Client: The target comes from zebrafish insulin-like growth factor-binding protein 2-A. Its N-terminal domain reads: MVFRCPSCTAERQAACPMLTETCGEIVREPGCGCCPVCARQEGEQCGVYTPRCSSGLRCYPKPDSELPLELLVQGLGRCGRK

The starting nanobody reads: QLQLVESGGGLVQAGGSLRLSCTASGSTIIMGWFRQGPGKEREFVASINVAGGTTYYADSVKGRFTISRDNAKNTLYLQMNSLKSEDTAVYYCAALTRVSPDRYQYHWGKGTRVTVSS

A model of the two together, with the target as the first chain:
């Protein structure tokens, strides 16, 4: 079975708090949540379960990693330019 | 392009009241107020969710400030009662919009100054 997240309708966003911090880019929380979170910036750790990297960046495992997917699952990637 | 226009700032004696307004030129998900006092970082004051009307307040203003919204006029209000000198700041209207399924954007007004004299 393929799981798809429900759309982020106004009702699903109704209880989301406003971010109290400013950040360069705001993205949807990971998974199926609809609330705003700060995107990860260049050099910050990232992975499958962390907020997305900012626009123009991707989450990379360390170069020459033997087990790159496991590092990303563990949140040990870094946001970098592509 | 979303525009936010604040009004209602001014000089008021301690213990007094002011009402700030902010009119938005388009649809928003959340609207709110931030403020920046002299020599301080910008801080959250209050927010309201457009769809459900849920409100949030910073502890420093709870019980004194009330945020509300007129949906028909697309206008955000902040009623500020029992003002203290510590409330002196430039007050910024802020709004959150969705720009894609996974991305949001904050929009900021130019600010309106509130000065509370003792």
């Amino acid at each position: 079975m393929v799981f798809r997240c429900p759309s982020c309708t106004a009702e699903r966003q109704a209880a989301c708090p406003m971010l109290t911090e400013t950040c360069g880019e705001i993205v949807r929380e990971p998974g199926c949540g609809c609330c705003p979170v700060c995107a990860r910036q260049e050099g910050e750790q990232c992975g499958v379960y962390t907020p997305r990297c900012s626009s123009g960046l991707r989450c990379y495992p360390k170069p020459d990693s033997e087990l790159p997917l496991e590092l990303l699952v563990q949140g040990l990637g870094r946001c970098g330019r592509k | 392009q979303l525009q936010l226009v604040e009004s209602g700032g001014g000089l008021v004696q301690a213990g007094g009241s002011l009402r700030l307004s902010c009119t938005a030129s388009g649809s928003t998900i959340i609207m709110g107020w931030f403020r920046q006092g002299p020599g301080k970082e910008r801080e959250f004051v209050a927010s309201i969710n457009v769809a459900g009307g849920t409100t949030y307040y910073a502890d420093s203003v709870k019980g004194r400030f009330t945020i509300s919204r007129d949906n028909a006029k697309n206008t955000l209000y902040l009623q500020m009662n029992s003002l203290k000198s510590e409330d002196t700041a430039v007050y910024y209207c802020a709004a959150l919009t969705r720009v894609s399924p996974d991305r949001y954007q904050y929009h900021w007004g130019k600010g309106t100054r509130v000065t509370v004299s003792s």

How does it sit?

Consultant: All structures and outcomes here are computed, not measured. Numbering is sequential along each chain, not an antibody scheme. The binder's Ile30, Phe34, Ser47, Ala94 and Tyr106 surround target Met18. Its Asn49, Thr54 and Tyr56 hydrogen-bond to the target backbone from Gln13 to Cys16, while its Asp102 and Tyr104 pair with the target strand spanning Ile26 to Arg28.

Client: Which direction does binding move with Tyr106Arg?

Consultant: Sharply upward, in the prediction, making this the incumbent. Arginine gives up tyrosine's contact with target Met18, keeps the hydrogen bond to target Leu19's backbone and adds one to Glu21's. Its flexible, donor-rich side chain may suit this loop.

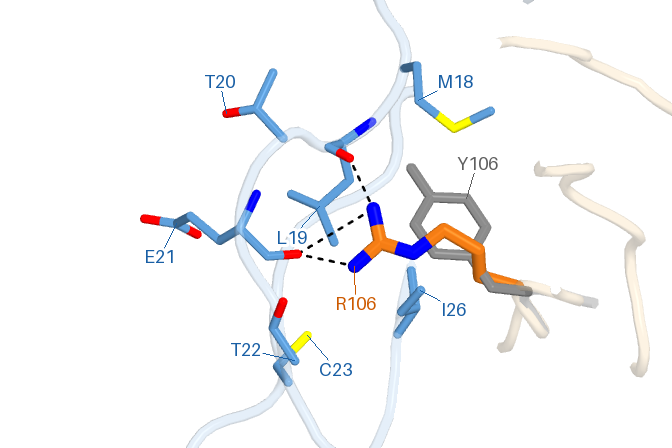
Tyr106Arg, with the old side chain gray, the new orange, and target residues including Leu19 and Glu21 blue. Here and below, any dashes link polar atoms that lie close in one sampled model; the text follows the consensus of the predictions, so the two can differ.

Client: Do Thr54Ile, Leu96Ile and Tyr104Phe loosen or tighten the grip?

Consultant: They tighten the predicted grip slightly and are kept. Binder residue 54 trades a hydrogen bond to target Ala14 for packing against Ala15, and residue 96 shifts from target Ile26 to Met18. Binder Phe104 loses the hydroxyl's hydrogen bonds but retains the strand pairing. No single edit can take credit.

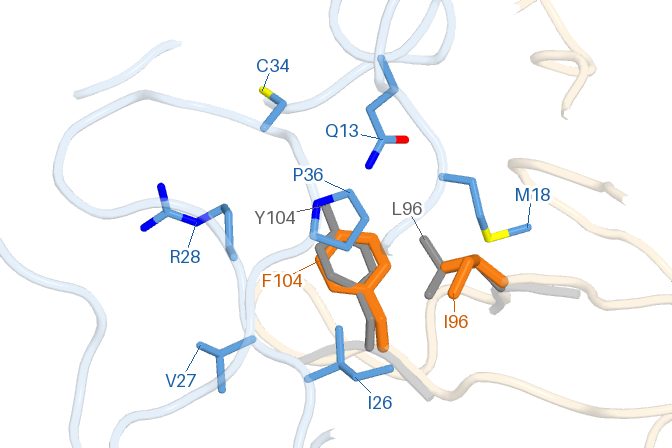
Tyr104Phe and Leu96Ile with target Met18, Ile26 and Pro36.

Client: Do Ile30Ala, Pro101Glu and Asp102Glu weaken or strengthen binding?

Consultant: They weaken predicted binding, so the incumbent stays. Binder Ile30 touches target Cys16, Pro17, Met18 and Pro36; alanine reaches only Met18. Both glutamates preserve their predecessors' contacts, making lost packing the likelier cause.

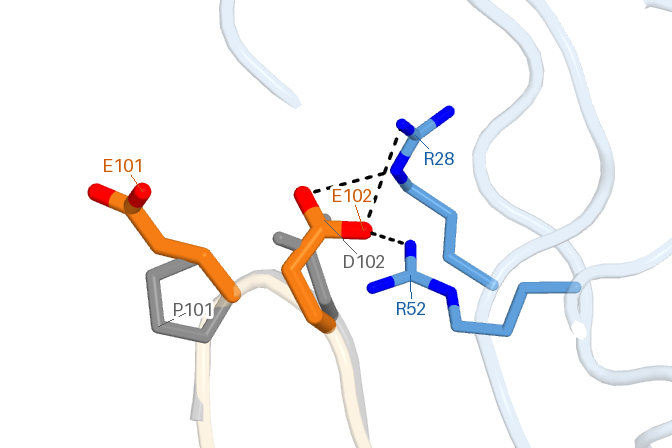
Asp102Glu and Pro101Glu with target Arg28 and Arg52.

Client: Where does binding go with Gly52Phe, Tyr56Phe and Gln105Ile?

Consultant: Nowhere much, as modelled, and the incumbent stands. Binder Phe52 gains contact with target Glu11 and Ala14, while binder Phe56 swaps its hydrogen bond to target Ala15 for packing. Binder residue 105 remains peripheral.

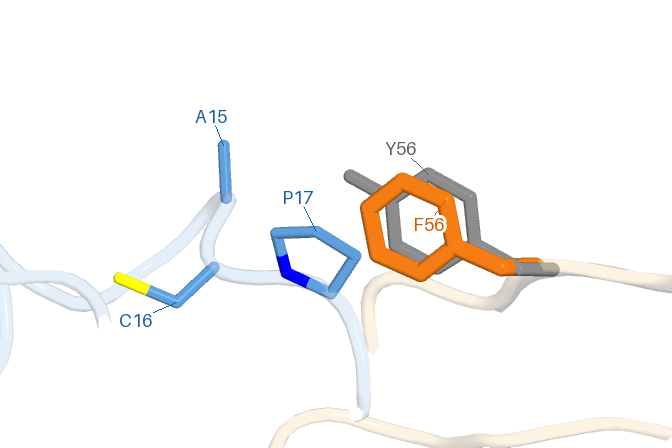
Tyr56Phe with target Ala15, Cys16 and Pro17.

Client: Does Asp102Val loosen or tighten the grip?

Consultant: Neither; the predicted grip is essentially unchanged, and aspartate stays. Valine loses the salt bridges to target Arg28 and Arg52 but keeps the backbone pairing with Arg28, suggesting the charge is dispensable.

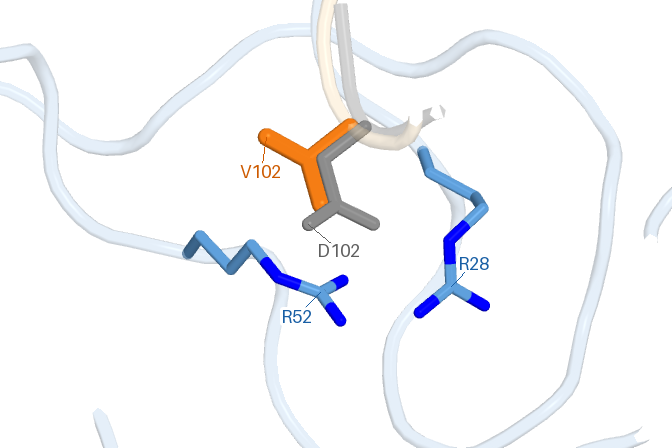
Asp102Val with target Arg28 and Arg52.

Client: Do Ile30Asn, Gly52Ser and Arg106Gln weaken or strengthen binding?

Consultant: They greatly weaken predicted binding, and the variant is dropped. The binder's Asn30 and Ser52 gain hydrogen bonds to the target backbone, but Asn30 packs less than isoleucine, and its Gln106 loses the bonds to target Leu19 and Glu21. Either loss could matter.

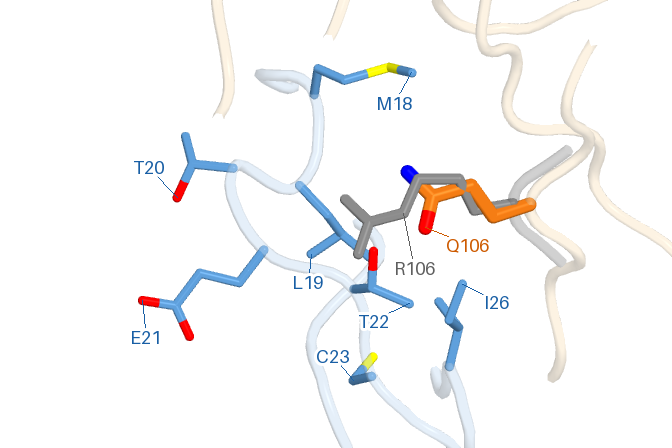
Arg106Gln with target Leu19, Glu21 and Ile26.

Client: Which way does binding move with Ile30Lys?

Consultant: Far downward, by prediction, so isoleucine stays. Lysine bonds to the backbone of target Ala14 and Cys16 but loses Pro36. Placing a charge among these nonpolar side chains probably costs more than the bonds repay.

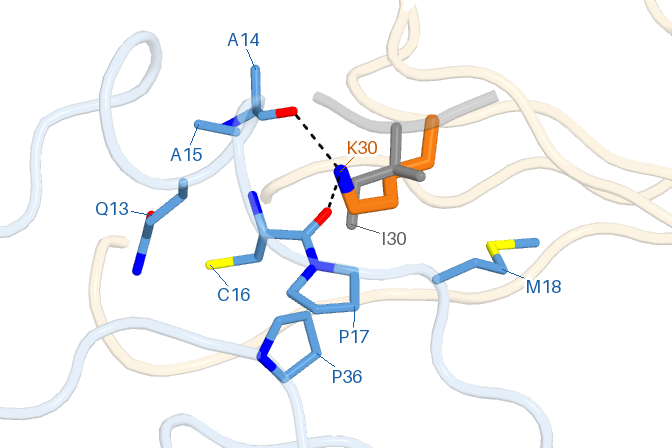
Ile30Lys with target Cys16, Met18 and Pro36.

Client: Do Ile29Leu and Gly52Ser loosen or tighten the grip?

Consultant: They tighten the modelled grip slightly, giving a new incumbent. Leucine rests against target Gln13 as isoleucine does. Serine hydrogen-bonds to the backbone of target Ala14, which glycine only grazes, a plausible but unisolated source of the gain.

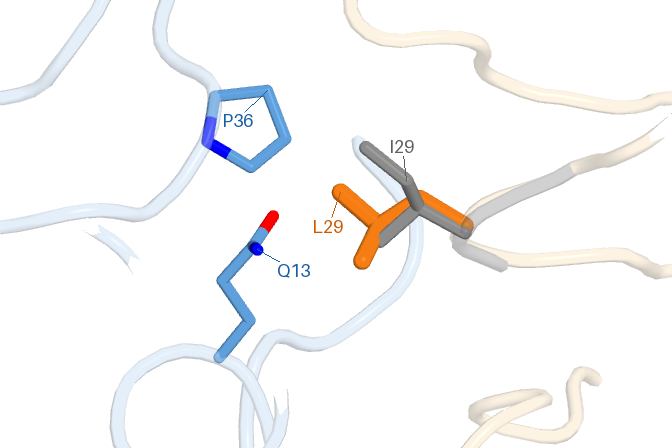
Ile29Leu with target Gln13 and Pro36.

Client: Do Leu29Phe, Arg98Gln and Arg106Phe weaken or strengthen binding?

Consultant: Neither; predicted binding is steady, and none is kept. Binder residues 98 and 106 lose their hydrogen bonds to the target backbone. New packing may compensate: binder Phe29 reaches target Cys16 and Pro36, and binder Phe106 meets target Met18 and Ile26.

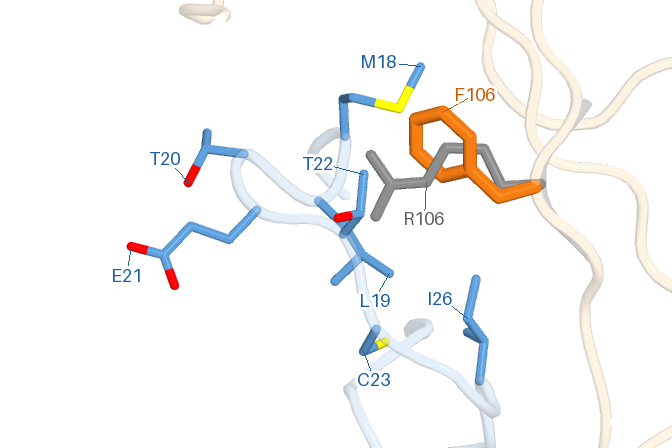
Arg106Phe with target Met18, Leu19 and Ile26.

Client: Where does binding go with Leu29Tyr and Asp102Trp?

Consultant: Downward, as computed, so the incumbent holds. Tyrosine adds hydrogen bonds to target Gln13 and Cys34. Tryptophan lies against target Cys5, Arg28 and Arg52, forfeiting the salt bridges. This variant cannot separate their effects.

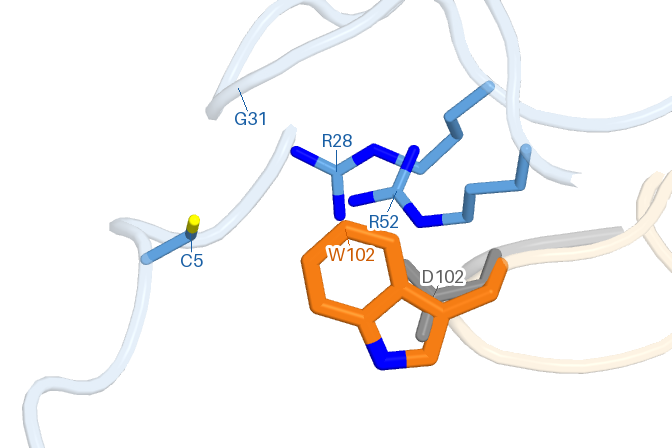
Asp102Trp with target Cys5, Arg28 and Arg52.

Client: Do Ile30Asn, Arg98Leu and Arg106Gln loosen or tighten the grip?

Consultant: They loosen the predicted grip greatly and are discarded. Asparagine bonds to the target backbone but retains packing only with target Met18, and both arginine replacements lose their hydrogen bonds. The blame may be shared.

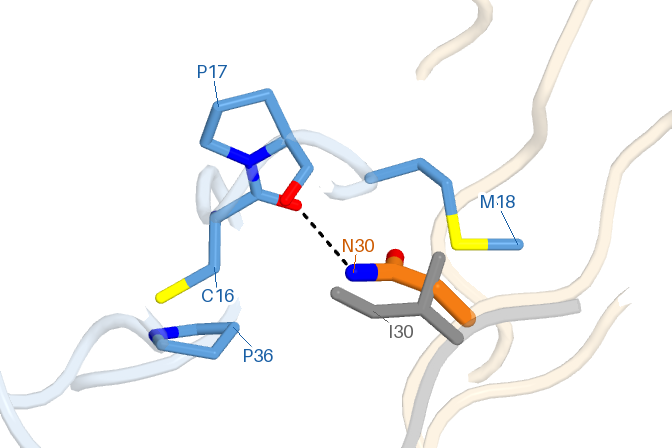
Ile30Asn with target Cys16, Pro17, Met18 and Pro36.

Client: Does Asp102Trp alone weaken or strengthen binding?

Consultant: It weakens predicted binding and is dropped. Backbone pairing with target Arg28 survives while the salt bridges go. Valine loses those harmlessly, so bulk is the likelier problem.

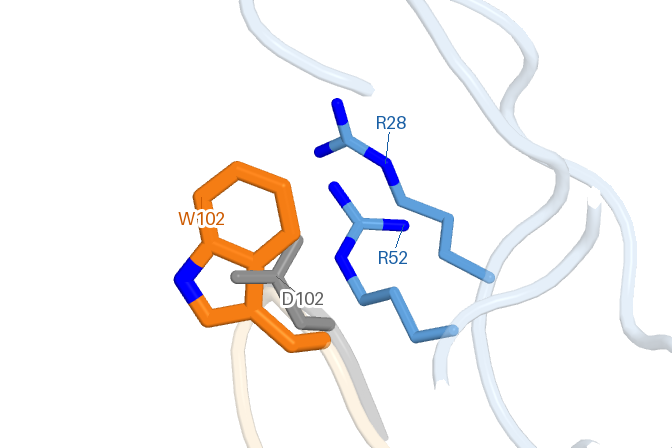
Asp102Trp with target Arg28 and Arg52.

Client: Which direction does binding move with Arg106Trp?

Consultant: It stays about flat in the prediction, so arginine remains. Tryptophan loses the bonds to target Leu19 and Glu21 but covers Met18, Leu19, Thr22 and Ile26 and bonds to Cys23's backbone, apparently an even trade.

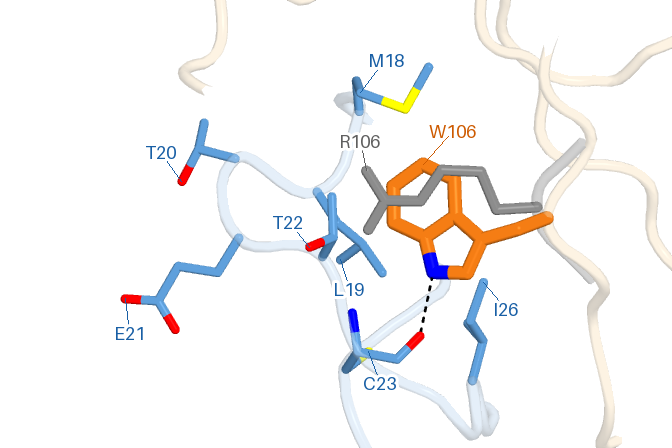
Arg106Trp with target Met18, Thr22, Cys23 and Ile26.

Client: Do Tyr56Phe and Arg98Ser loosen or tighten the grip?

Consultant: Neither, as modelled, and the incumbent stays. Phenylalanine loses the bond to target Ala15 but lies against Cys16 and Pro17. Serine gives up arginine's contacts with target Cys8, Gln13 and Cys34, which therefore seem expendable.

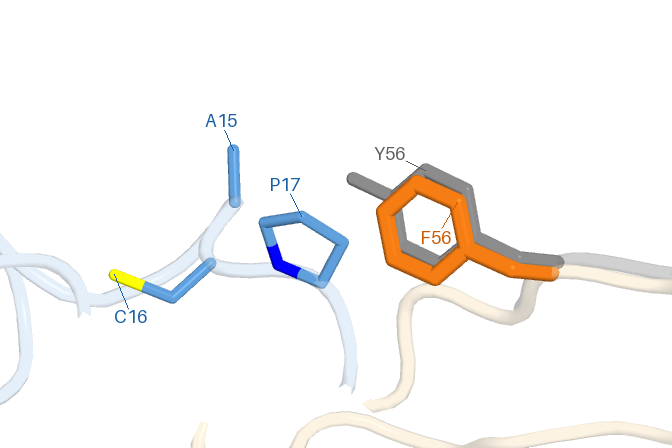
Tyr56Phe with target Ala15, Cys16 and Pro17.

Client: Do Asn49Val and Tyr56Leu weaken or strengthen binding?

Consultant: They weaken predicted binding severely and are rejected. Valine cannot make asparagine's hydrogen bonds to the backbone of target Gln13, Ala14 and Cys16, and leucine loses target Ala15 and Pro17. The missing amide, the missing ring or both may be responsible.

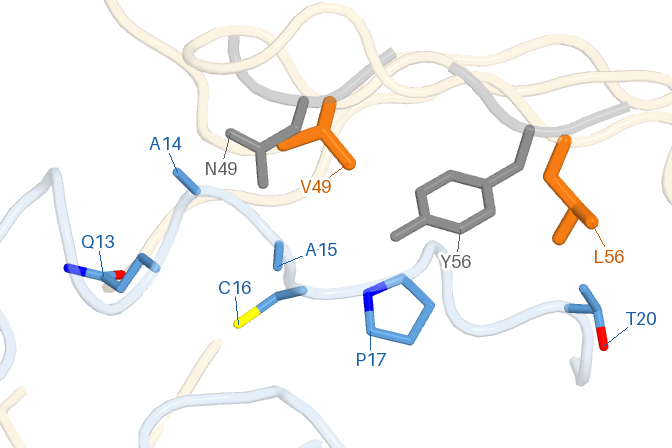
Asn49Val and Tyr56Leu with target Gln13 through Pro17.

Client: Where does binding go with Ser47Trp and Ala94Tyr?

Consultant: Steeply downward, by prediction, and neither is kept. Both small residues sit beside target Met18, so large rings may crowd it out. The variant cannot be placed reliably, however, leaving its contacts unknown.

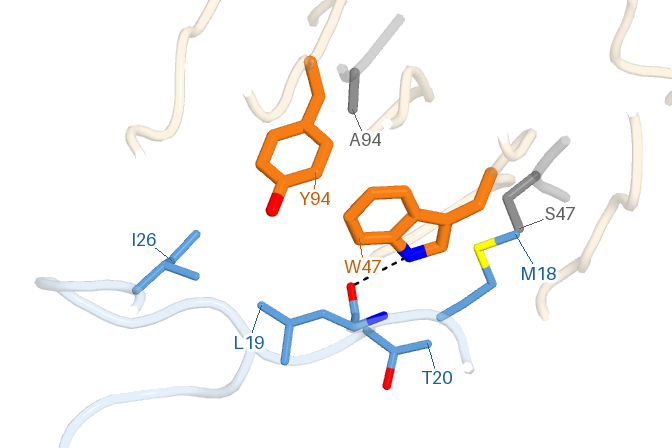
Ser47Trp and Ala94Tyr with target Met18, Leu19 and Thr20.

Client: Which design comes out best?

Consultant: The incumbent carrying Ile29Leu, Gly52Ser, Thr54Ile, Leu96Ile, Tyr104Phe and Tyr106Arg. It has a confidently modelled interface and is predicted to bind far better than the start: QLQLVESGGGLVQAGGSLRLSCTASGSTLIMGWFRQGPGKEREFVASINVASGITYYADSVKGRFTISRDNAKNTLYLQMNSLKSEDTAVYYCAAITRVSPDRFQRHWGKGTRVTVSS

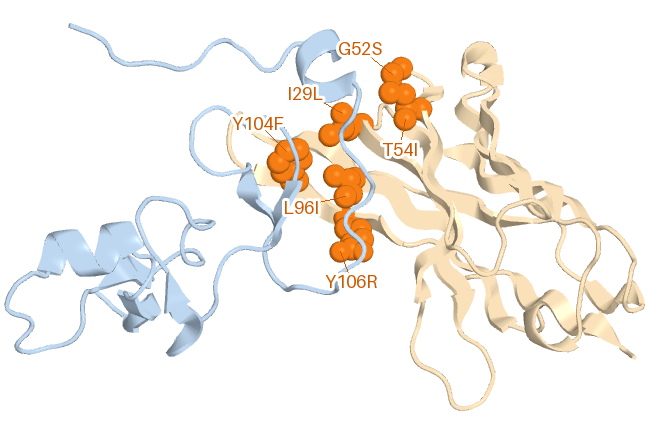
The final complex, with the target pale blue, the binder pale orange and its changed side chains as orange spheres.

Client: What does this target want from a binder?

Consultant: The predictions favor nonpolar packing around target Met18, flanked by hydrogen bonds to the target backbone. On the binder, that means isoleucine at 30, probably small residues at 47 and 94, and Asn49 alongside an aromatic ring at 56, perhaps helped by Ser52. Binder residues 102 and 104 should keep their backbone pairing with the target strand.

At binder position 106, arginine is favored, with tryptophan comparable and phenylalanine tolerated alongside other edits; the contacts do not explain why the starting tyrosine fares so much worse. The binder's charges at 98 and 102 appear optional.

The predictions disfavor lysine at 30 and tryptophan at 102. On evidence from combined edits only, they also argue against alanine or asparagine at 30, glutamine at 106, Val49 with Leu56, and bulky rings at 47 and 94.